The surface this antibody Fv covers on Rpo5, a DNA-directed RNA polymerase subunit from the TACK group of archaea, spans helical turns, strands and the loops between them. It mixes aromatic and aliphatic side chains with polar and charged ones.

Target: MKKKIDILEHELVPKHEVLDPKEAAEVLKNLGLHPWQLPWISIDDPVVKAIGAKPGDIVRIYRKSPTAGTSIAYRYVVVDVTKKTEA

Starting design: VH: EVQLVQSGAEVKKPGASVKVSCKASGYTSLGAFIHWVRQAPGQGLEWIGGIYAYNGKAYYRRKFQGRVTMTADTSTSTVYMELSSLRSEDTAVYYCAREPFTRNESPAPLYYWGQGTLVTVSS VL: DVQVTQSPSSLSASVGDRVTITCRSSQSLLNDFLDNAASWYLHKPGKAPQLLIYDASTRASGVPDRFSGSGSGTDFTLTISSLQPEDFATYYCLQLTMGGLTFGQGTKVEIK

Predicted structure:
């Protein structure tokens, strides 16, 4: 497989990593949340595909902040069912 | 076009259980997160819980924990909600509702609704 | 234990009136990981609720321009710029809260 730019190494794409089940459970417990309450990310997202995340996984995202340096976000991986596929 | 079709009305005695079905048509339910919402007479809407049909994982409002079970049968595009130990205050119209798709950075809305199932609990 | 409160609980209005409904959550933002946005629903007796607004301000498909939403954090507003006969209904806001989704108690909009 040959690419001009690896999506994971593109400087505008924040670092993403899949949490293992034990780490995911600890994060959710500390936040007081169920997994689905996190914002969602599609299994079809190019970065999600590149890191091998599966539906039900939690992805940690390291985002750059103009004021705080690095911040952390979490996403719940889902199967995306768009209106186009419904018809 | 997209429809959620629920099972018919039910009459139950206190202490019994009820199982309401919600069948998706016009699209697959494999990526669907299905929520259950009820409205008792003279009351507002109340969220009960939801299930991610893809993996069968269900999540419940604390009030209902221990009395509600949600399951999914992806082969028939159907989800179920079972409420046990029924009381008169469980009399309500029960709705299933579906989030339409996943968006980064935004919670998904309850875009599609079933027609509602009246459950009456009376002695 | 989060409550979502709508104001007013009911109102009387005439066709053509501007209607404003507010929705306030008792939830403080506990972390940066929740998107605390509201959605708005119209509900008539004997019918399923209908989505009007999501993400605080985005109209759902097929919803007329007279419906608009605004707000952020824990405070949100639905506005109907010119009330029509079909708009007499009960309106609910829904916020993502700790422990699930929480509806406001509803606002009944009645004909004057």
């Amino acid at each position: 497989m040959k690419k001009k730019i690896d999506i994971l190494e593109h400087e505008l794409v924040p670092k993403h990593e899949v949490l293992d089940p034990k780490e995911a459970a600890e994060v959710l417990k500390n936040l007081g949340l169920h997994p689905w309450q996190l914002p969602w990310i599609s299994i079809d997202d190019p970065v999600v595909k590149a890191i091998g995340a599966k539906p039900g996984d939690i992805v940690r995202i390291y985002r750059k902040s103009p004021t705080a340096g690095t911040s952390i976000a979490y996403r719940y991986v889902v199967v995306d069912v768009t209106k186009k596929t419904e018809a | 076009e997209v429809q959620l079709v629920q099972s018919g009305a039910e009459v139950k005695k206190p202490g019994a259980s009820v199982k309401v079905s919600c069948k998706a048509s016009g699209y697959t339910s494999l990526g669907a997160f299905i929520h259950w919402v009820r409205q008792a007479p003279g009351q507002g809407l109340e969220w009960i819980g939801g299930i991610y049909a893809y993996n069968g994982k269900a999540y419940y409002r604390r009030k209902f924990q221990g009395r509600v079970t949600m399951t999914a049968d992806t082969s028939t595009s159907t989800v179920y909600m079972e409420l046990s130990s029924l009381r008169s205050e469980d009399t309500a119209v029960y709705y299933c509702a579906r989030e339409p798709f996943t968006r980064n950075e935004s919670p998904a809305p309850l875009y599609y609704w079933g027609q509602g199932t009246l459950v009456t609990v009376s002695s | 234990d989060v409550q979502v409160t709508q104001s007013p609980s009911s109102l009387s209005a005439s066709v053509g009136d501007r209607v404003t409904i507010t929705c306030r959550s008792s939830q403080s933002l506990l972390n940066d990981f929740l998107d605390n946005a509201a959605s708005w629903y119209l509900h008539k007796p004997g019918k399923a609720p209908q989505l009007l607004i999501y993400d605080a301000s985005t109209r759902a498909s097929g919803v007329p321009d007279r419906f608009s939403g605004s707000g952020s954090g824990t405070d949100f507003t639905l506005t109907i710029s010119s009330l029509q006969p079909e708009d007499f209904a009960t309106y609910y806001c829904l916020q993502l809260t700790m422990g699930g989704l929480t509806f406001g108690q509803g606002t009944k909009v009645e004909i004057k």

All structures and binding effects here come from computation, not measurement. Numbering is sequential along each chain. Binder residues are marked VH or VL, and all others belong to Rpo5. Each design is built on and compared with the reference, the best so far. The first reference is the starting design, which has no reliable bound pose.

Q: Does changing VH arginine 103 to phenylalanine and VH tyrosine 111 to tryptophan make the association less stable?

A: No, predicted stability is about the same. Of these CDR-H3 residues, VH Phe103 rests against Ile41, while VH Trp111 finds no lasting partner. Neither change is kept.

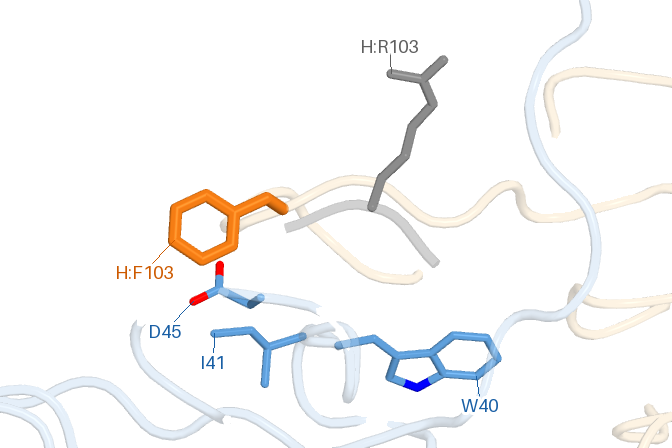
VH arginine 103 to phenylalanine near Trp40, Ile41 and Asp45, with the old side chain gray, the new orange and target residues blue. Here and below, any dashes link polar atoms that lie close in one sampled model; some don't hold up in repeat predictions, and the text doesn't count them.

Q: Does changing VH threonine 28 to glycine and VH phenylalanine 101 to methionine reduce affinity?

A: No, predicted affinity seems steady. CDR-H1 loses a side chain and CDR-H3 trades a ring for a flexible chain, but neither complex is certain enough to interpret. The reference stands.

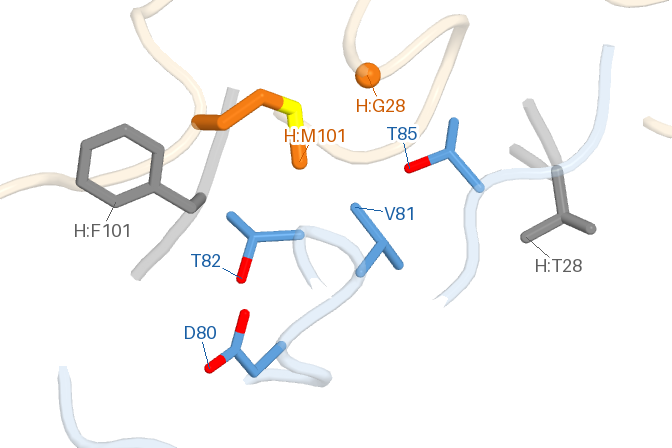
VH threonine 28 to glycine and VH phenylalanine 101 to methionine, with Asp80, Val81, Thr82 and Thr85.

Q: Consider VH glycine 31 to glutamate with VH tyrosine 59 to leucine: better binder, worse, or equivalent?

A: Worse, by prediction. CDR-H1 gains a charge and CDR-H2 loses a ring, but without a dependable pose the cause stays open. Both changes are dropped.

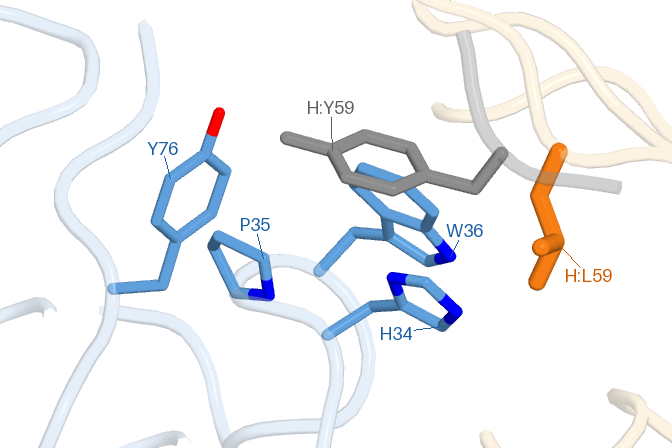
VH tyrosine 59 to leucine, with His34, Pro35, Trp36 and Tyr76.

Q: Does changing VH glutamate 99 to asparagine destabilize the association?

A: No, the modelled association becomes far more stable. The binder now adopts a definite pose, with VH Asn99 in CDR-H3 against Trp40. A shorter, neutral amide is plausibly easier to bury beside an indole ring than a carboxylate. This becomes the reference.

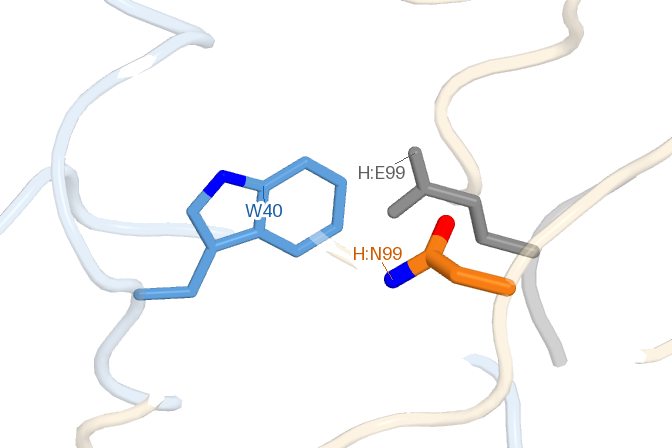
VH glutamate 99 to asparagine, with Trp40.

Q: Do VH glutamate 105 to lysine and VL asparagine 31 to tyrosine lower affinity?

A: No, computed affinity seems unchanged. In CDR-L1, VL Asn31 only grazes Leu31 and Leu33, whereas tyrosine packs against Leu31, Leu38, Pro39 and Tyr74 and hydrogen-bonds to the Tyr74 backbone. However, VH 105 loses its backbone hydrogen bond with Trp40. Gains and losses, here and elsewhere, may cancel, and the reference stays.

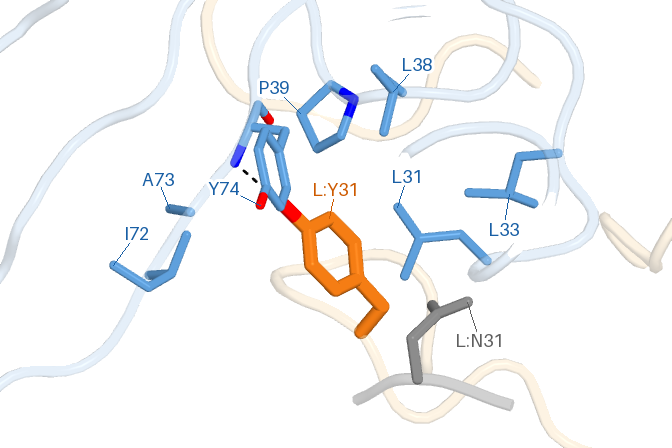
VL asparagine 31 to tyrosine, with the target's Leu31, Leu33, Leu38, Pro39 and Tyr74.

Q: Take VH phenylalanine 33 to isoleucine with VL leucine 101 to phenylalanine: better, worse, or equivalent?

A: A far worse binder is predicted. In the reference, VH Phe33 in CDR-H1 lies against Trp36 and Trp40, and VL Leu101 in CDR-L3 also meets Trp36. Reshaping both leaves no trustworthy pose, perhaps by spoiling the fit around Trp36. Neither is kept.

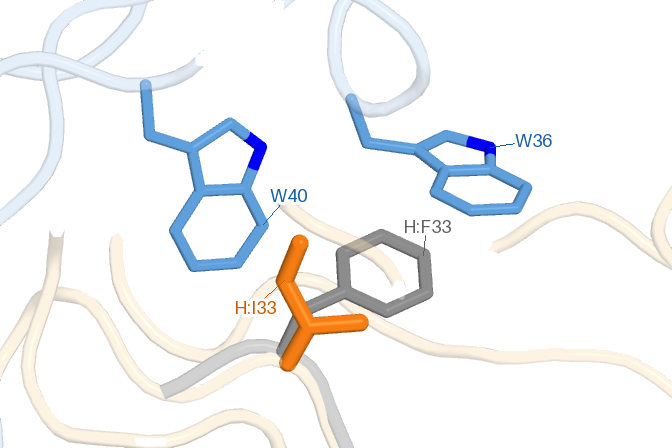
VH phenylalanine 33 to isoleucine, overlaid on the reference pose, with Trp36 and Trp40.

Q: Does changing VL methionine 98 to glutamine make the complex less stable?

A: No, computed stability is similar. The CDR-L3 methionine merely brushes Gly32, while glutamine hydrogen-bonds to the Leu31 backbone. Elsewhere, VH Tyr27 reaches Lys84 and VL Leu96 leaves Trp36. The reference holds.

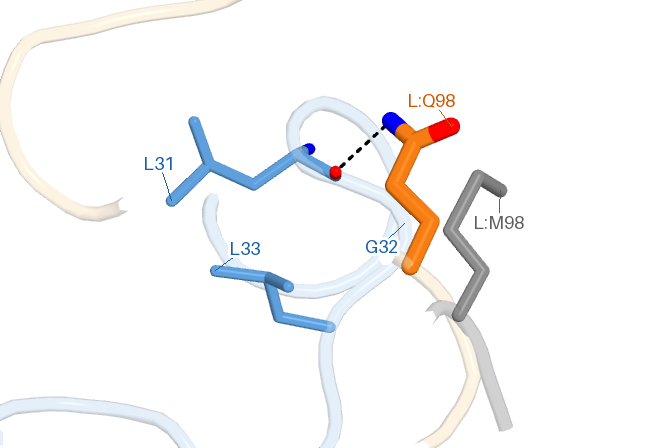
VL methionine 98 to glutamine, with Leu31, Gly32 and Leu33.

Q: Do VH proline 100 to serine and VH phenylalanine 101 to threonine reduce affinity?

A: No, modelled affinity seems steady. VH 100 skims Val81 either way, and threonine replaces the ring's packing against Asp80 and Thr82 with glancing contacts. That packing appears dispensable, though neither change is adopted.

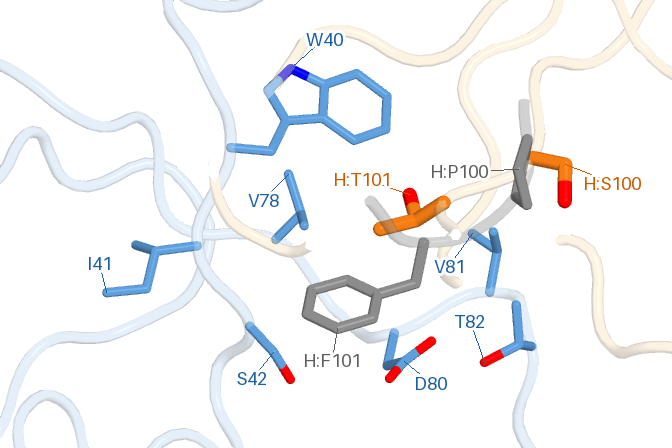
VH proline 100 to serine and VH phenylalanine 101 to threonine, with Trp40, Asp80, Val81 and Thr82.

Q: Evaluate VH tyrosine 59 to valine with VL leucine 34 to methionine: better, worse, or equivalent?

A: Far worse, as computed. The reference sets VH Tyr59 against His34, Pro35 and Trp36, and VL Leu34 in CDR-L1 against Leu33. The new design cannot be placed reliably and is dropped. Valine probably cannot cover what the ring does, which fits the earlier leucine result, but both designs carry a second change.

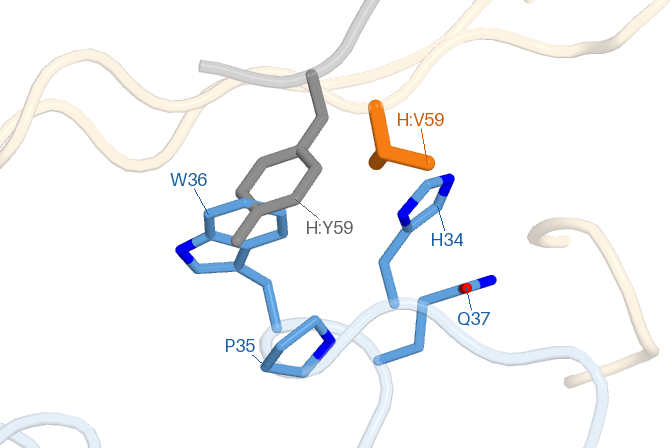
VH tyrosine 59 to valine, with His34, Pro35, Trp36 and Gln37.

Q: Does changing VL threonine 97 to lysine weaken the association?

A: No, predicted stability is much the same. This CDR-L3 position hydrogen-bonds to Gln37 through its backbone with either side chain, which may explain the tolerance. VH Arg103 gains a salt bridge to Asp45, while VL Gly100 loses its bond to Gln37. Threonine stays.

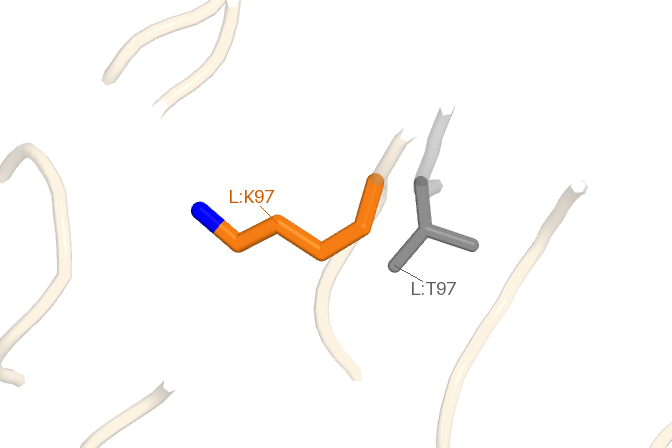
VL threonine 97 to lysine, with no target residue near enough to draw.

Q: Do VH asparagine 104 to aspartate and VL leucine 96 to proline reduce affinity?

A: Yes, predicted affinity seems to fall. VH 104 keeps its backbone hydrogen bond with Trp40. In CDR-L3, VL Leu96 presses against Trp36 and Gln37, whereas proline scarcely reaches Gln37. Lost contact, proline's rigidity or the new charge could be responsible. Both changes are discarded.

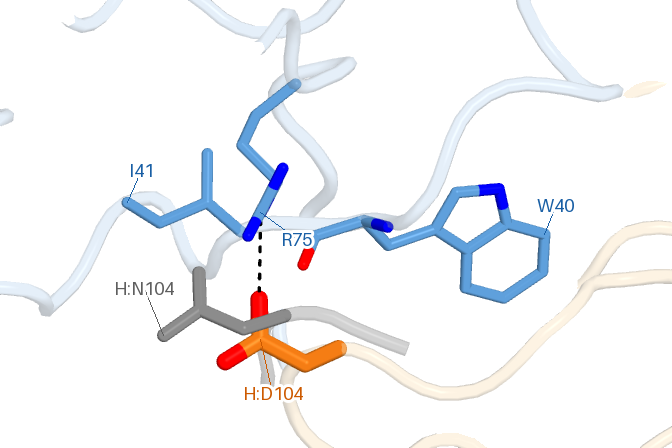
VH asparagine 104 to aspartate, with Trp40, Ile41 and Arg75.

Q: Consider VH phenylalanine 33 to leucine: better, worse, or equivalent?

A: A worse binder, by prediction. Leucine still contacts Trp36 and Trp40, so the partners alone do not explain it. A flat aromatic ring may fit these indoles better than a branched chain, whether leucine or isoleucine. Phenylalanine stays.

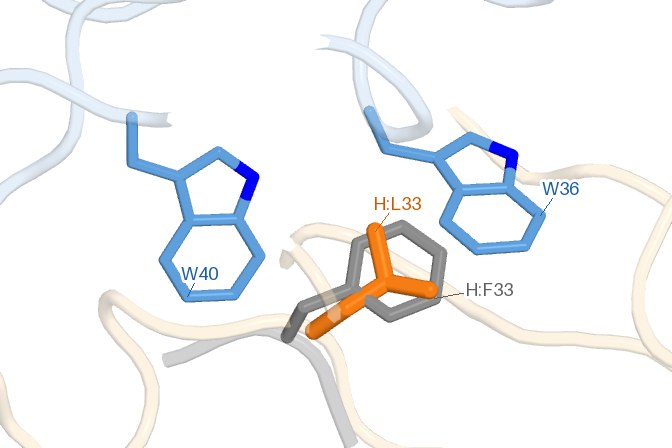
VH phenylalanine 33 to leucine, with Trp36 and Trp40.

Q: Do VH proline 100 to arginine and VL leucine 96 to serine make the association less stable?

A: No, it is predicted to become more stable. Arginine only brushes Val81 and Thr82. Serine exchanges leucine's packing for a hydrogen bond to Gln37, and the VL Gly99 backbone gains bonds to Gly32 and His34. A small hydroxyl side chain may seat CDR-L3 as proline cannot, although neither change is tested alone. Both enter the reference.

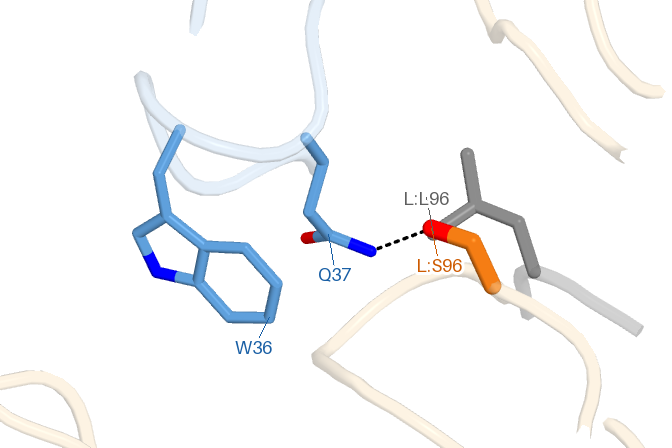
VL leucine 96 to serine, with Trp36 and Gln37.

Q: Does changing VH tyrosine 111 to aspartate lower affinity?

A: No, computed affinity seems to rise. Neither residue contacts Rpo5 consistently, so the effect is presumably indirect. VH Glu105 gains a salt bridge with Arg75, while VH Phe101 leaves Thr82 and VL Phe33 leaves Ala73. Aspartate is carried forward.

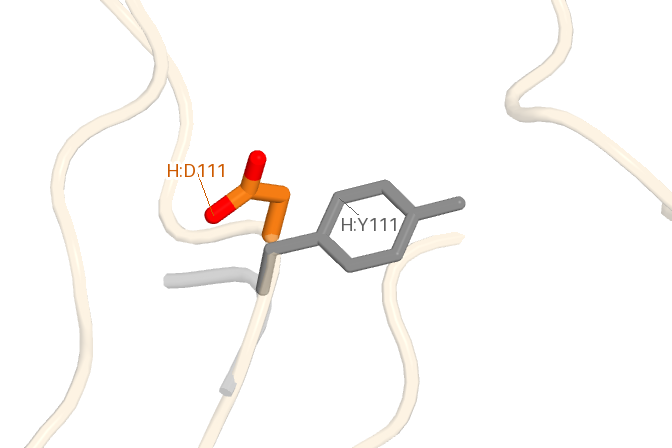
VH tyrosine 111 to aspartate, with no target residue close enough to show.

Q: Evaluate VH phenylalanine 101 to tyrosine with VH glutamate 105 to lysine: better, worse, or equivalent?

A: A better binder, as modelled. Tyrosine preserves the ring's current packing against Trp40, Ile41, Ser42, Val78 and Asp80, and adds a hydrogen bond to the Ser42 backbone. Lysine gives up the Arg75 salt bridge, but VH Asn104 gains hydrogen bonds to Arg75 and the Trp40 backbone, and VH Arg103 pairs with Asp45. The added hydroxyl plausibly helps, though its share cannot be separated. Both changes are kept.

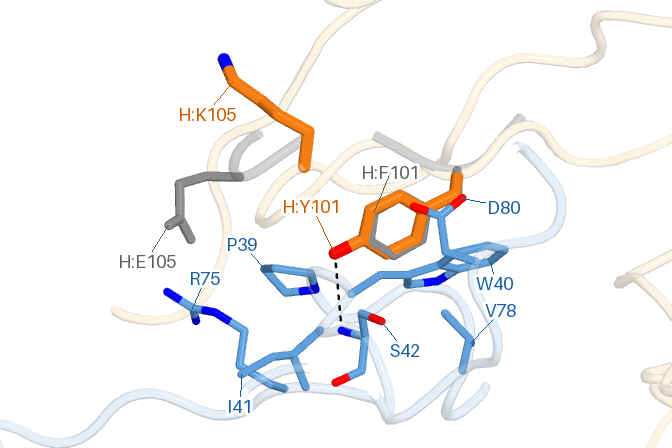
VH phenylalanine 101 to tyrosine and VH glutamate 105 to lysine, with Trp40, Ile41, Ser42, Arg75, Val78 and Asp80.

This design ranks best overall and is predicted to bind far better than the start. It carries VH Asn99, VH Arg100, VH Tyr101, VH Lys105, VH Asp111 and VL Ser96.

Final design: VH: EVQLVQSGAEVKKPGASVKVSCKASGYTSLGAFIHWVRQAPGQGLEWIGGIYAYNGKAYYRRKFQGRVTMTADTSTSTVYMELSSLRSEDTAVYYCARNRYTRNKSPAPLDYWGQGTLVTVSS VL: DVQVTQSPSSLSASVGDRVTITCRSSQSLLNDFLDNAASWYLHKPGKAPQLLIYDASTRASGVPDRFSGSGSGTDFTLTISSLQPEDFATYYCLQSTMGGLTFGQGTKVEIK

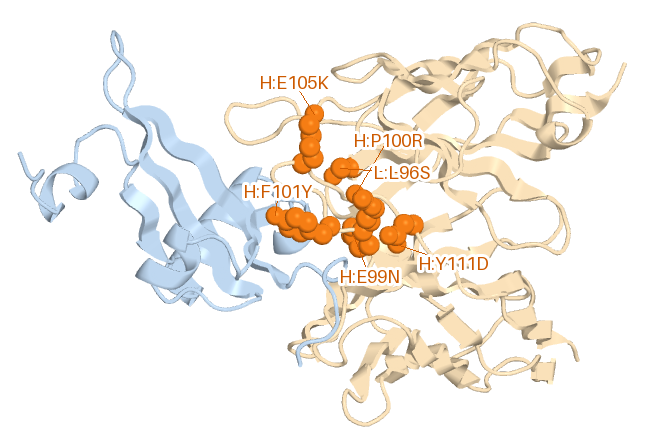
The final complex, with the target pale blue, the binder pale orange and side chains that differ from the start as orange spheres.

What, then, does Rpo5 want? The predictions favor close packing around its two tryptophans: phenylalanine at VH 33 against both, neutral asparagine at VH 99 beside Trp40 and, judging from paired changes, VH Tyr59 and VL Leu101 against Trp36, with VL Leu34 on nearby Leu33.

Around that core they favor hydrogen bonds, from a small polar VL 96 to Gln37 and from tyrosine at VH 101 to Ser42, again on paired evidence. Away from direct contact, they prefer aspartate to tyrosine at VH 111. They argue against glutamate at VH 99, leucine in place of the ring at VH 33 and, less certainly, aliphatic residues at VH 59 or proline at VL 96.